Target, an OmpA family protein from a Deltaproteobacteria bacterium: MPIGLSAHLREGDAAPGSRATGGRGARGCRARAGQPVTAVVYFDVGSSVIGDDGQRELRWFIQRIQPYPQAVILVQGFADSTGAEAKNRTLSEDRAKAVAGFLGAQGISSSRIVTQGYGTESPAAANATVQGRSRNRRVEVTVQ

Starting design, an 80-residue minibinder: EELEEALRELRRLYRRGKREEFREYAKRVARRYLGDPGFSSRLEKAYAQALENGMSDEQAMRMAYLIFRTEFRRLARRRR

In silico complex, binder last:
Amino acid sequence: MPIGLSAHLREGDAAPGSRATGGRGARGCRARAGQPVTAVVYFDVGSSVIGDDGQRELRWFIQRIQPYPQAVILVQGFADSTGAEAKNRTLSEDRAKAVAGFLGAQGISSSRIVTQGYGTESPAAANATVQGRSRNRRVEVTVQ
Amino acid sequence: EELEEALRELRRLYRRGKREEFREYAKRVARRYLGDPGFSSRLEKAYAQALENGMSDEQAMRMAYLIFRTEFRRLARRRR
């Protein structure tokens, strides 16, 4: 997962990290046939602060969901396995709430949003590796 | 394979407004695949939060279905 570059990229910079056929574009928010729209925001260890990349992802997500003003939005926070489980649950909840707060500041009604903190449950990748842990330090945002 | 069938049935129940059957089936599926009472608890909490936030019953069921879909897709990716 590339890091850091896209914070400076504005809307116009969908400079499509790709030529015409950019492989599979697994980079940020996208919709596929039969799939809900999703976004993923990553976090540093112990942090619930949304960085520039995360903010950019969320703004694009919000634009993609504009046609669906009645859609429900699920915000799921996760942590890696470092530290005490009680603290990881709180951290994952804080991450989810931070993202929900960002969405609210952008005009998304809290009546459309549910937040959950997963602690270390349902990891996206193995917590045994550094790269796996970084992929688990995240919030997944999904709309239906 | 069986995860996809479970998701299909959950969607069928949700689309038909079968609230209680949806919740009961979701609990059975969670138990079968993970033996995970935490999943049922997260689903119940999310449903309650949705209603508290002002979602309609239909919206709350859509939220619950979405939770199920996301968790099962994560589980399926890990098992492959």

The site lay mainly on the target's strands. Val72, Leu74 and Val114 formed a nonpolar patch, with polar Gln76 and Gln116 nearby, and Tyr118, Glu121, Arg138 and Glu140 farther along. The binder covered this surface with its third and fourth helices and the loop between them. All structures and changes in binding described here came from computer prediction, not from experiment. Each variant was compared with the template, meaning the best design up to that point.

Arg42→Ile, in the binder's third helix, left predicted binding about the same. Arginine had formed a backbone hydrogen bond with target Gln116, rested against Tyr118 and made a salt bridge to Glu121. Isoleucine kept only the Tyr118 contact, while binder Glu71 switched its hydrogen bond from target Tyr118 to Ser122. The salt bridge seemed dispensable, and the starting design remained the template.

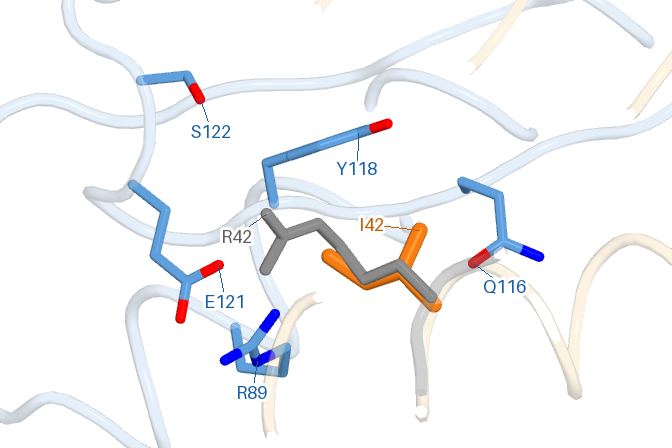
Arg42→Ile near target Gln116, Tyr118 and Glu121, with the old side chain gray, the new one orange and target residues blue. Only one of the repeated predictions is pictured each time, with dashes for its possible hydrogen bonds; only those that persist from model to model count as bonds in the text.

Ala50→Trp, also in the third helix, was predicted to impair binding severely. Alanine had only grazed target Val114, and with tryptophan the binder could not be placed reliably. A light contact need not mean spare room: the large indole ring probably did not fit.

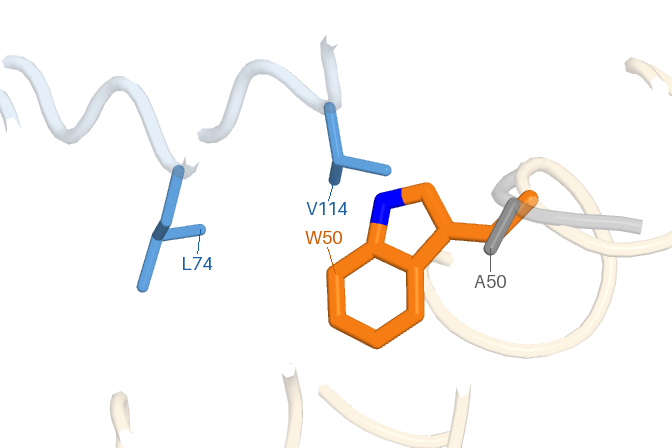
Ala50→Trp laid onto the template's pose, with target Leu74 and Val114.

With Ala50→Gly/Leu66→Phe, computed binding went down. Glycine stayed marginally in touch with target Val114. In the fourth helix, phenylalanine kept leucine's contacts with target Leu74, Thr142 and Gln144 and added Pro36 and Val143. However, binder Met55 lost target Arg112 and Ile113, and binder Thr70 lost its hydrogen bond to Gln76. Either replacement could have been responsible, and neither was kept.

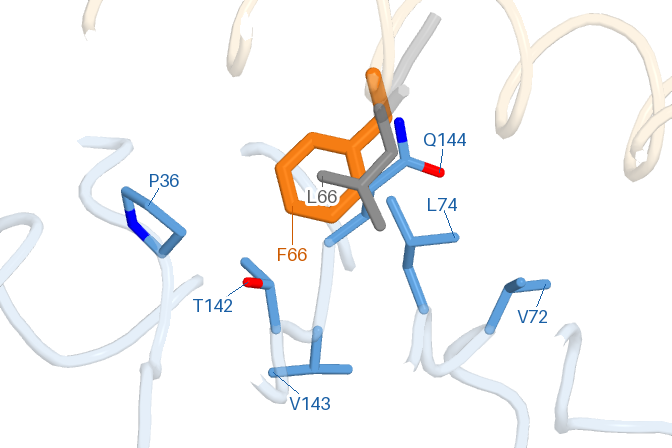
Leu66→Phe with target Pro36, Leu74, Thr142, Val143 and Gln144.

Met63→Ala, in the fourth helix, ranked level with the template, which stayed in place. Methionine had lain across target Val72, Ile73, Leu74 and Val114, whereas alanine just reached the two valines. The long side chain apparently contributed less than its contacts suggested.

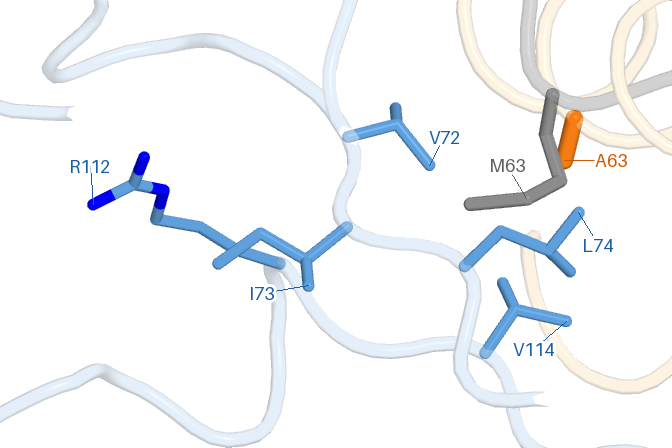
Met63→Ala with target Val72, Ile73, Leu74 and Val114.

Arg62→Lys made no appreciable difference to predicted binding and was not adopted. This fourth-helix arginine had skimmed target Gln70, Val72 and Gln144, and lysine skimmed Val72 alone. Exchanging one positive side chain for another at so light a contact plausibly changed little.

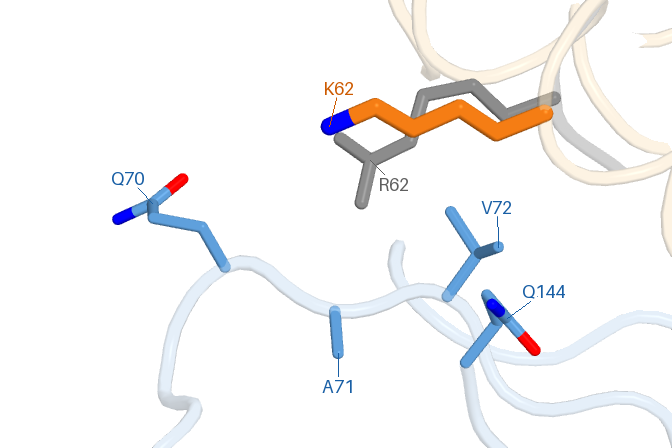
Arg62→Lys with target Gln70, Val72 and Gln144.

Arg62→Tyr/Leu66→Tyr was predicted to diminish binding greatly. The model found no dependable arrangement for the complex, so there were no new contacts to inspect. Aromatic rings on successive helical turns may have crowded the surface around target Leu74 and Gln144, although their separate effects were unknown.

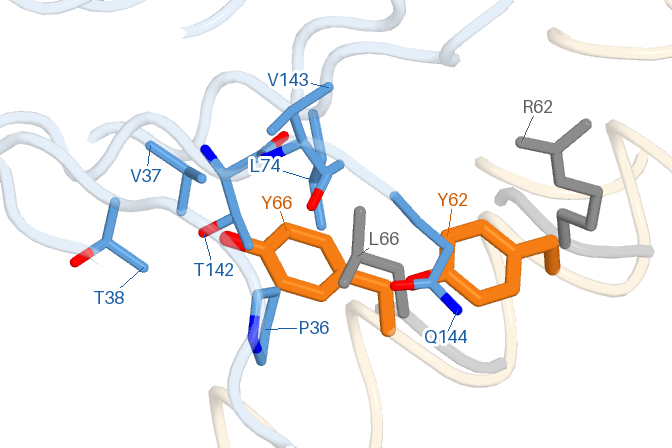
Arg62→Tyr/Leu66→Tyr laid onto the template's pose, with target Pro36, Leu74, Thr142 and Gln144.

Ala46→Gly, in the third helix, was predicted to improve binding. Alanine had pressed against target Gln116, while glycine only brushed Gln116 and Val114, and binder Met55 lost its contact with Val114. These contacts did not explain the gain. Glycine usually destabilizes a helix, but removing the methyl group may have eased the fit against the target strand. This variant became the template.

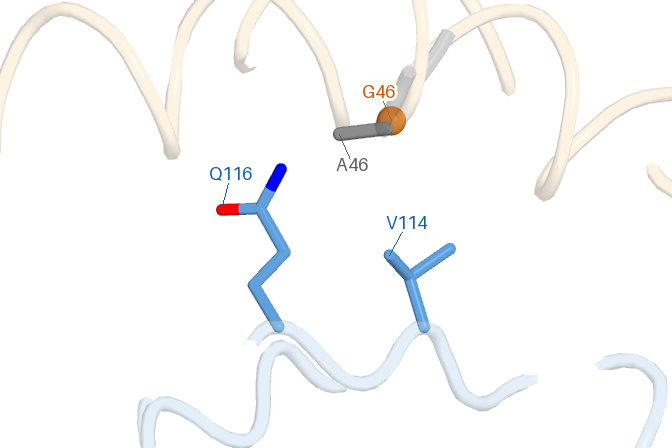
Ala46→Gly with target Val114 and Gln116.

Computed binding fell steeply with Met63→Glu, and no trustworthy binding pose emerged. Methionine had faced the nonpolar patch of target Val72, Leu74 and Val114. Because alanine had been tolerated here, the likely problem was the cost of burying a negative charge without a partner, more than the loss of methionine.

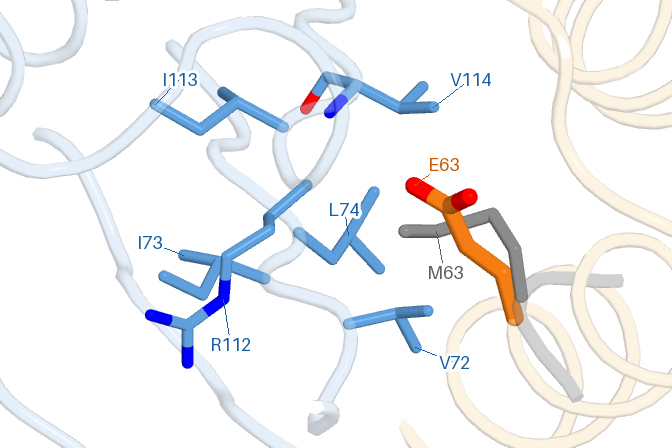
Met63→Glu laid onto the template's pose, with target Val72, Ile73, Leu74 and Val114.

Ala50→Ser/Arg74→Ile ranked lower than the template. Serine, like alanine, scarcely met target Val114. Binder Arg74, in the fourth helix, had hydrogen-bonded to target Gln76, lain against Phe78 and Ser122, and formed a salt bridge with Glu140, despite the nearby positive Arg138. Isoleucine contacted only Tyr118 and Ser122. Losing the polar network was a plausible cause, though serine may have contributed.

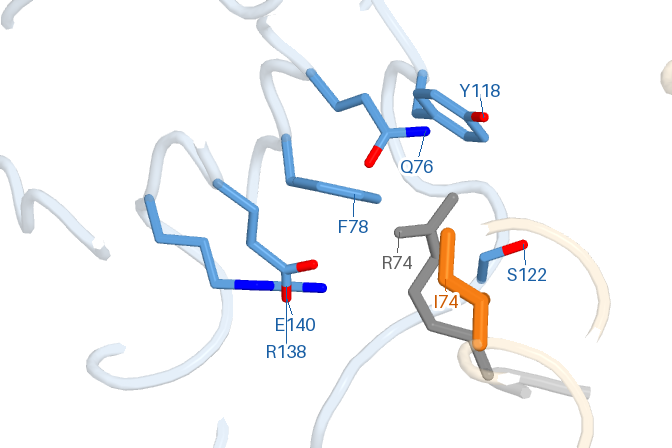
Arg74→Ile with target Gln76, Phe78, Tyr118, Ser122, Arg138 and Glu140.

Arg42→Gln/Met63→Val was predicted to boost binding. Glutamine gave up the salt bridge to target Glu121 but kept the Gln116 backbone bond and the Tyr118 contact. Its amide, able both to donate and to accept hydrogen bonds, suited the strand: new bonds formed to Gln116 and the backbone of Gly117. Valine covered target Val72 and Val114 with a compact nonpolar group, and binder Met55 regained Val114. Both replacements entered the template, though this comparison could not divide the credit.

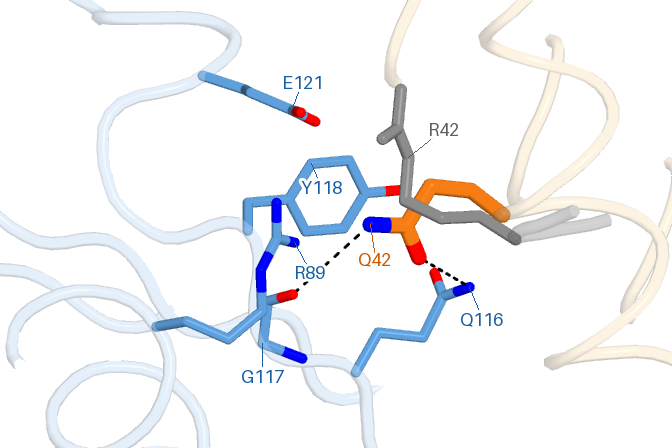
Arg42→Gln with target Gln116, Gly117, Tyr118 and Glu121.

With Asn53→Lys, in the third helix, computed binding went up. Asparagine had hydrogen-bonded to the backbone of target Ile113. The longer lysine kept that bond and also reached the backbone of Ser110, as suits an amino group that can donate to several carbonyl oxygens. This apparently outweighed the loss of a bond from binder Gln49 to target Thr115 and of the contact from binder Met55 to Ile113. Lys53 was carried forward.

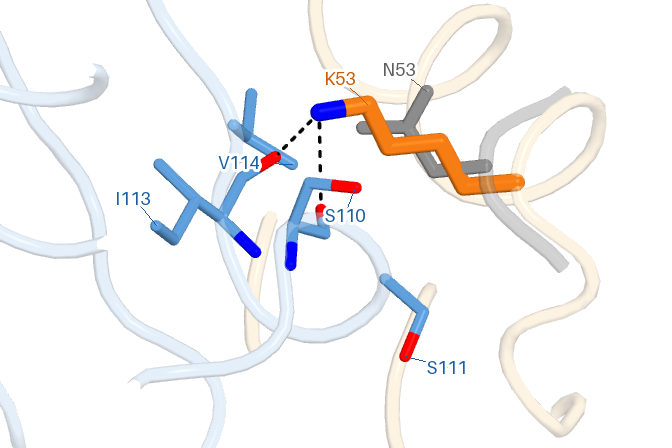
Asn53→Lys with target Ser110, Ser111, Ile113 and Val114.

Gln42→Arg, which restored the original residue, ranked far lower. The salt bridge to target Glu121 returned, but glutamine's additional bonds to Gln116 and Gly117 disappeared. Binder Phe39 also lost target Tyr118, and binder Arg78 lost its bond to the backbone of Pro123. This single replacement showed that Gln42 mattered in the current template, probably because its bonds along the strand were worth more than the charge pair.

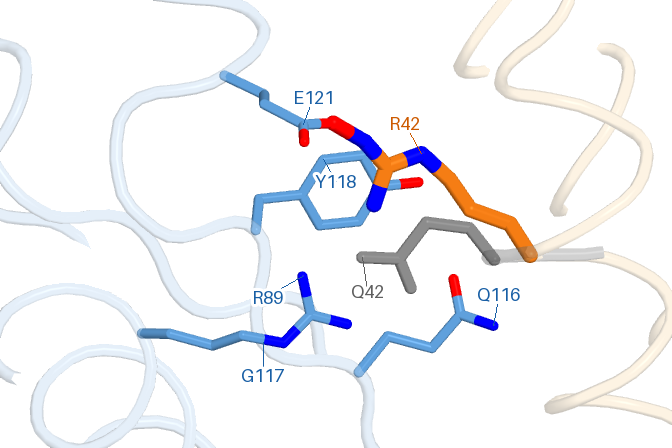
Gln42→Arg with target Gln116, Gly117, Tyr118 and Glu121.

Ala50→Leu was predicted to impair binding heavily. Leucine made no lasting contact with the target, even at Val114, which alanine had grazed. Nearby, binder Met55 lost target Arg112 and Val114, and binder Arg62 lost Val72. As with tryptophan, the extra bulk seemed to disturb the fit instead of filling a pocket.

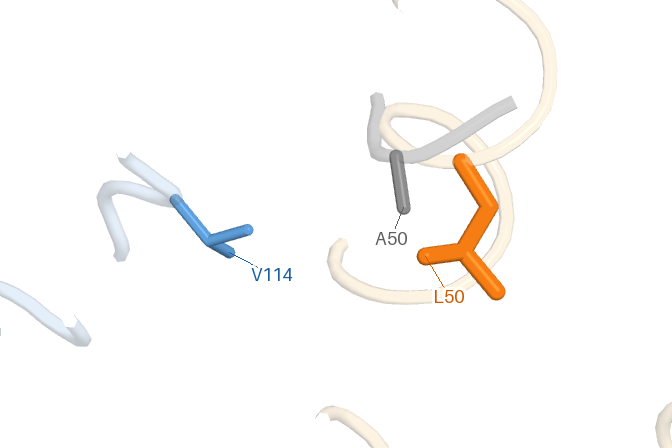
Ala50→Leu with target Val114.

For Ile67→Gly, computed binding dropped sharply, and the binder's position became uncertain. Isoleucine had extended from the fourth helix onto target Leu74 and Gln116. Glycine removed that nonpolar bridge and may also have loosened the helix. Its success at position 46 did not transfer to this position.

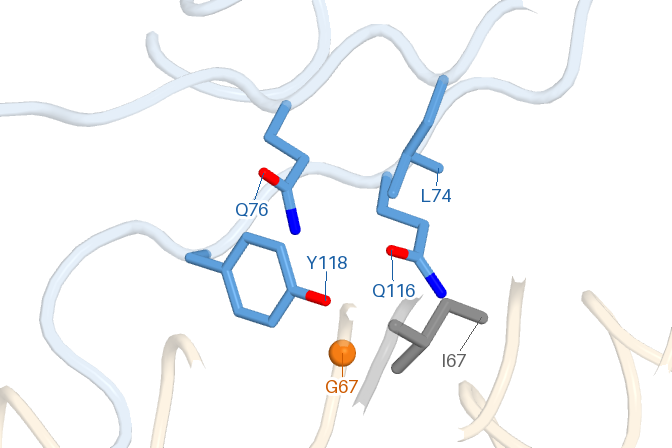
Ile67→Gly laid onto the template's pose, with target Leu74, Gln76, Gln116 and Tyr118.

Lys53→Leu was predicted to diminish binding by a wide margin. Leucine's side chain could not replace lysine's hydrogen bonds to the backbone of target Ser110 and Ile113, and it made only glancing contact with those residues, Ser111 and Val114. This stretch of exposed backbone appeared to need a polar partner.

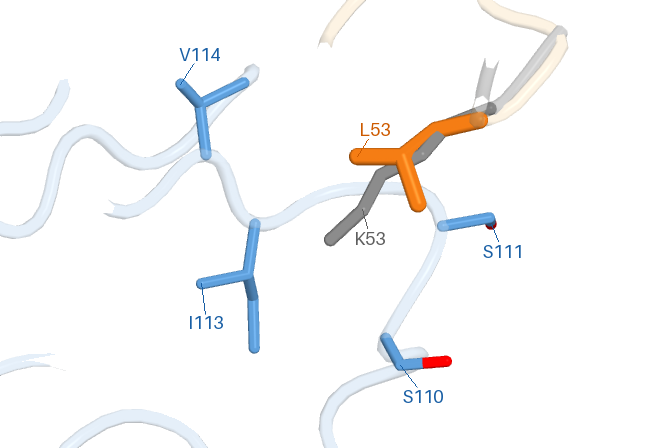
Lys53→Leu with target Ser110, Ser111, Ile113 and Val114.

Gln42→His/Val63→Ala ranked lower. Histidine kept the backbone bond to target Gln116 and the Tyr118 contact, but exchanged glutamine's other bonds for one to Glu121. Alanine largely withdrew from target Val72 and Val114, and binder Lys53 lost its bond to Ser110. The earlier tolerance of alanine at 63 made histidine the likelier cause, but that result came from a different template.

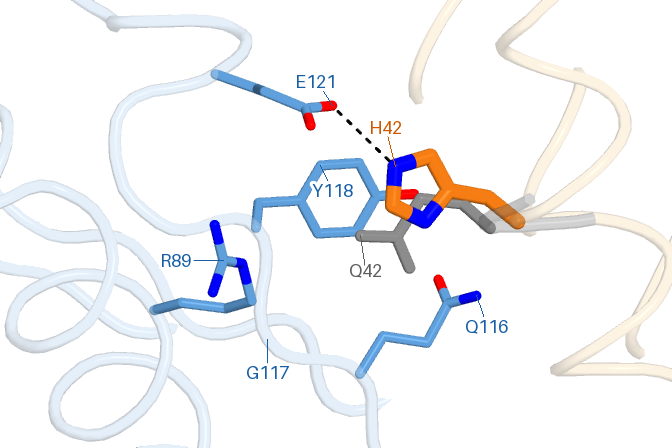
Gln42→His with target Gln116, Gly117, Tyr118 and Glu121.

Leu3→Ile/Thr70→Arg lowered computed binding. Position 3, in the first helix, had no stable target contact with either residue. Binder Thr70 had hydrogen-bonded to target Gln76 and touched Thr142. Arginine instead reached Phe78, the Ser122 backbone and Glu140, close to the like charge of Arg138. The binder shifted, and its Arg74 lost target Gln76 and Phe78, suggesting that the two arginines competed for the same region.

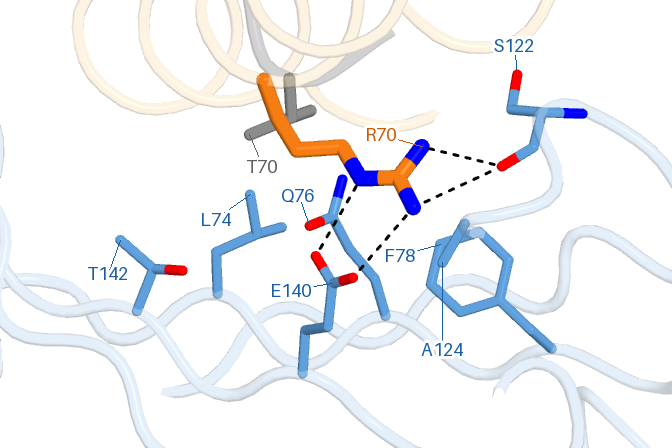
Thr70→Arg with target Gln76, Phe78, Ser122, Glu140 and Thr142.

Ala50→Ser/Lys53→Arg was predicted to impair binding. Serine again only grazed target Val114. Arginine kept the bond to the Ile113 backbone and lay against Ser111, but missed Ser110. Its flat guanidinium group may have fitted less well than lysine's amino group, although serine, present in an earlier lower-ranking pair too, could have shared the blame.

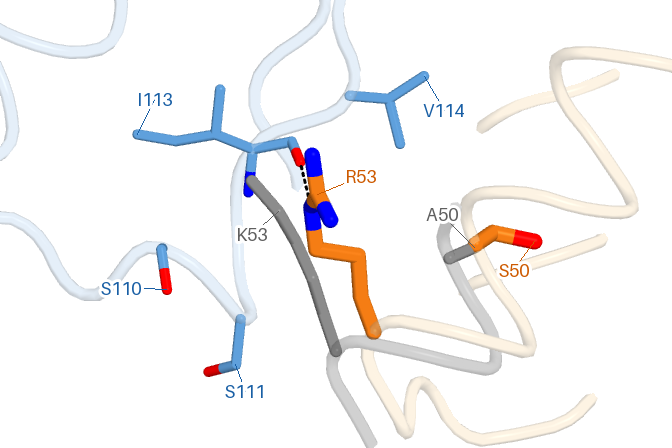
Ala50→Ser/Lys53→Arg with target Ser110, Ser111, Ile113 and Val114.

The best design overall carried Arg42→Gln/Ala46→Gly/Asn53→Lys/Met63→Val. It ranked far higher than the starting design, and its interface was modelled with confidence.

Final design: EELEEALRELRRLYRRGKREEFREYAKRVARRYLGDPGFSSQLEKGYAQALEKGMSDEQAMRVAYLIFRTEFRRLARRRR

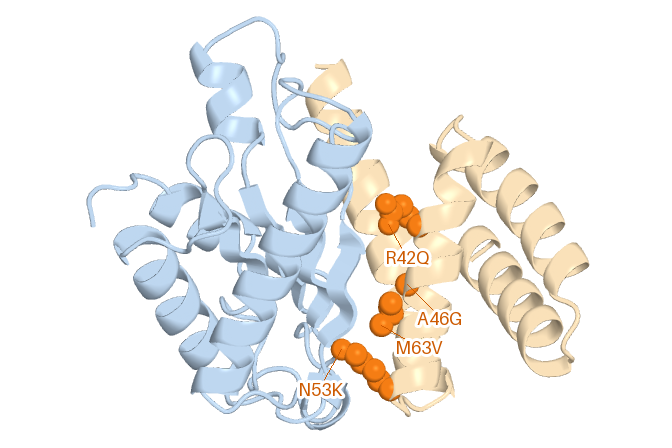
The whole final complex, with the target pale blue, the binder pale orange and side chains that differ from the start as orange spheres.

Taken together, the predictions favored a binder that ran hydrogen bonds along the target's strand from Ile113 to Gly117 and covered the neighboring nonpolar patch with modest side chains. On the third helix, they preferred glutamine at 42 for target Gln116 and Gly117, and lysine at 53 for the backbone of Ser110 and Ile113. Between these, small residues did best: glycine at 46 and alanine at 50. Binder Gln49, bonded to the Thr115 backbone, and Met55, against Val72 and Val114, completed this side, though neither was varied.

On the fourth helix, the predictions favored nonpolar Val63, Leu66 and Ile67 over target Val72, Leu74 and Val114, with some latitude in size at 63. Beyond them, the best design kept binder Thr70 and Arg74 bonded to target Gln76, with Arg74 also paired with Glu140.

The clearest things to avoid, by prediction, were bulk at 50, a negative charge at 63, glycine at 67, leucine at 53 and a return to arginine at 42. Aromatic rings at 62 and 66, arginine at 70 and isoleucine at 74 were also disfavored, but only in paired replacements, so their individual costs remained uncertain.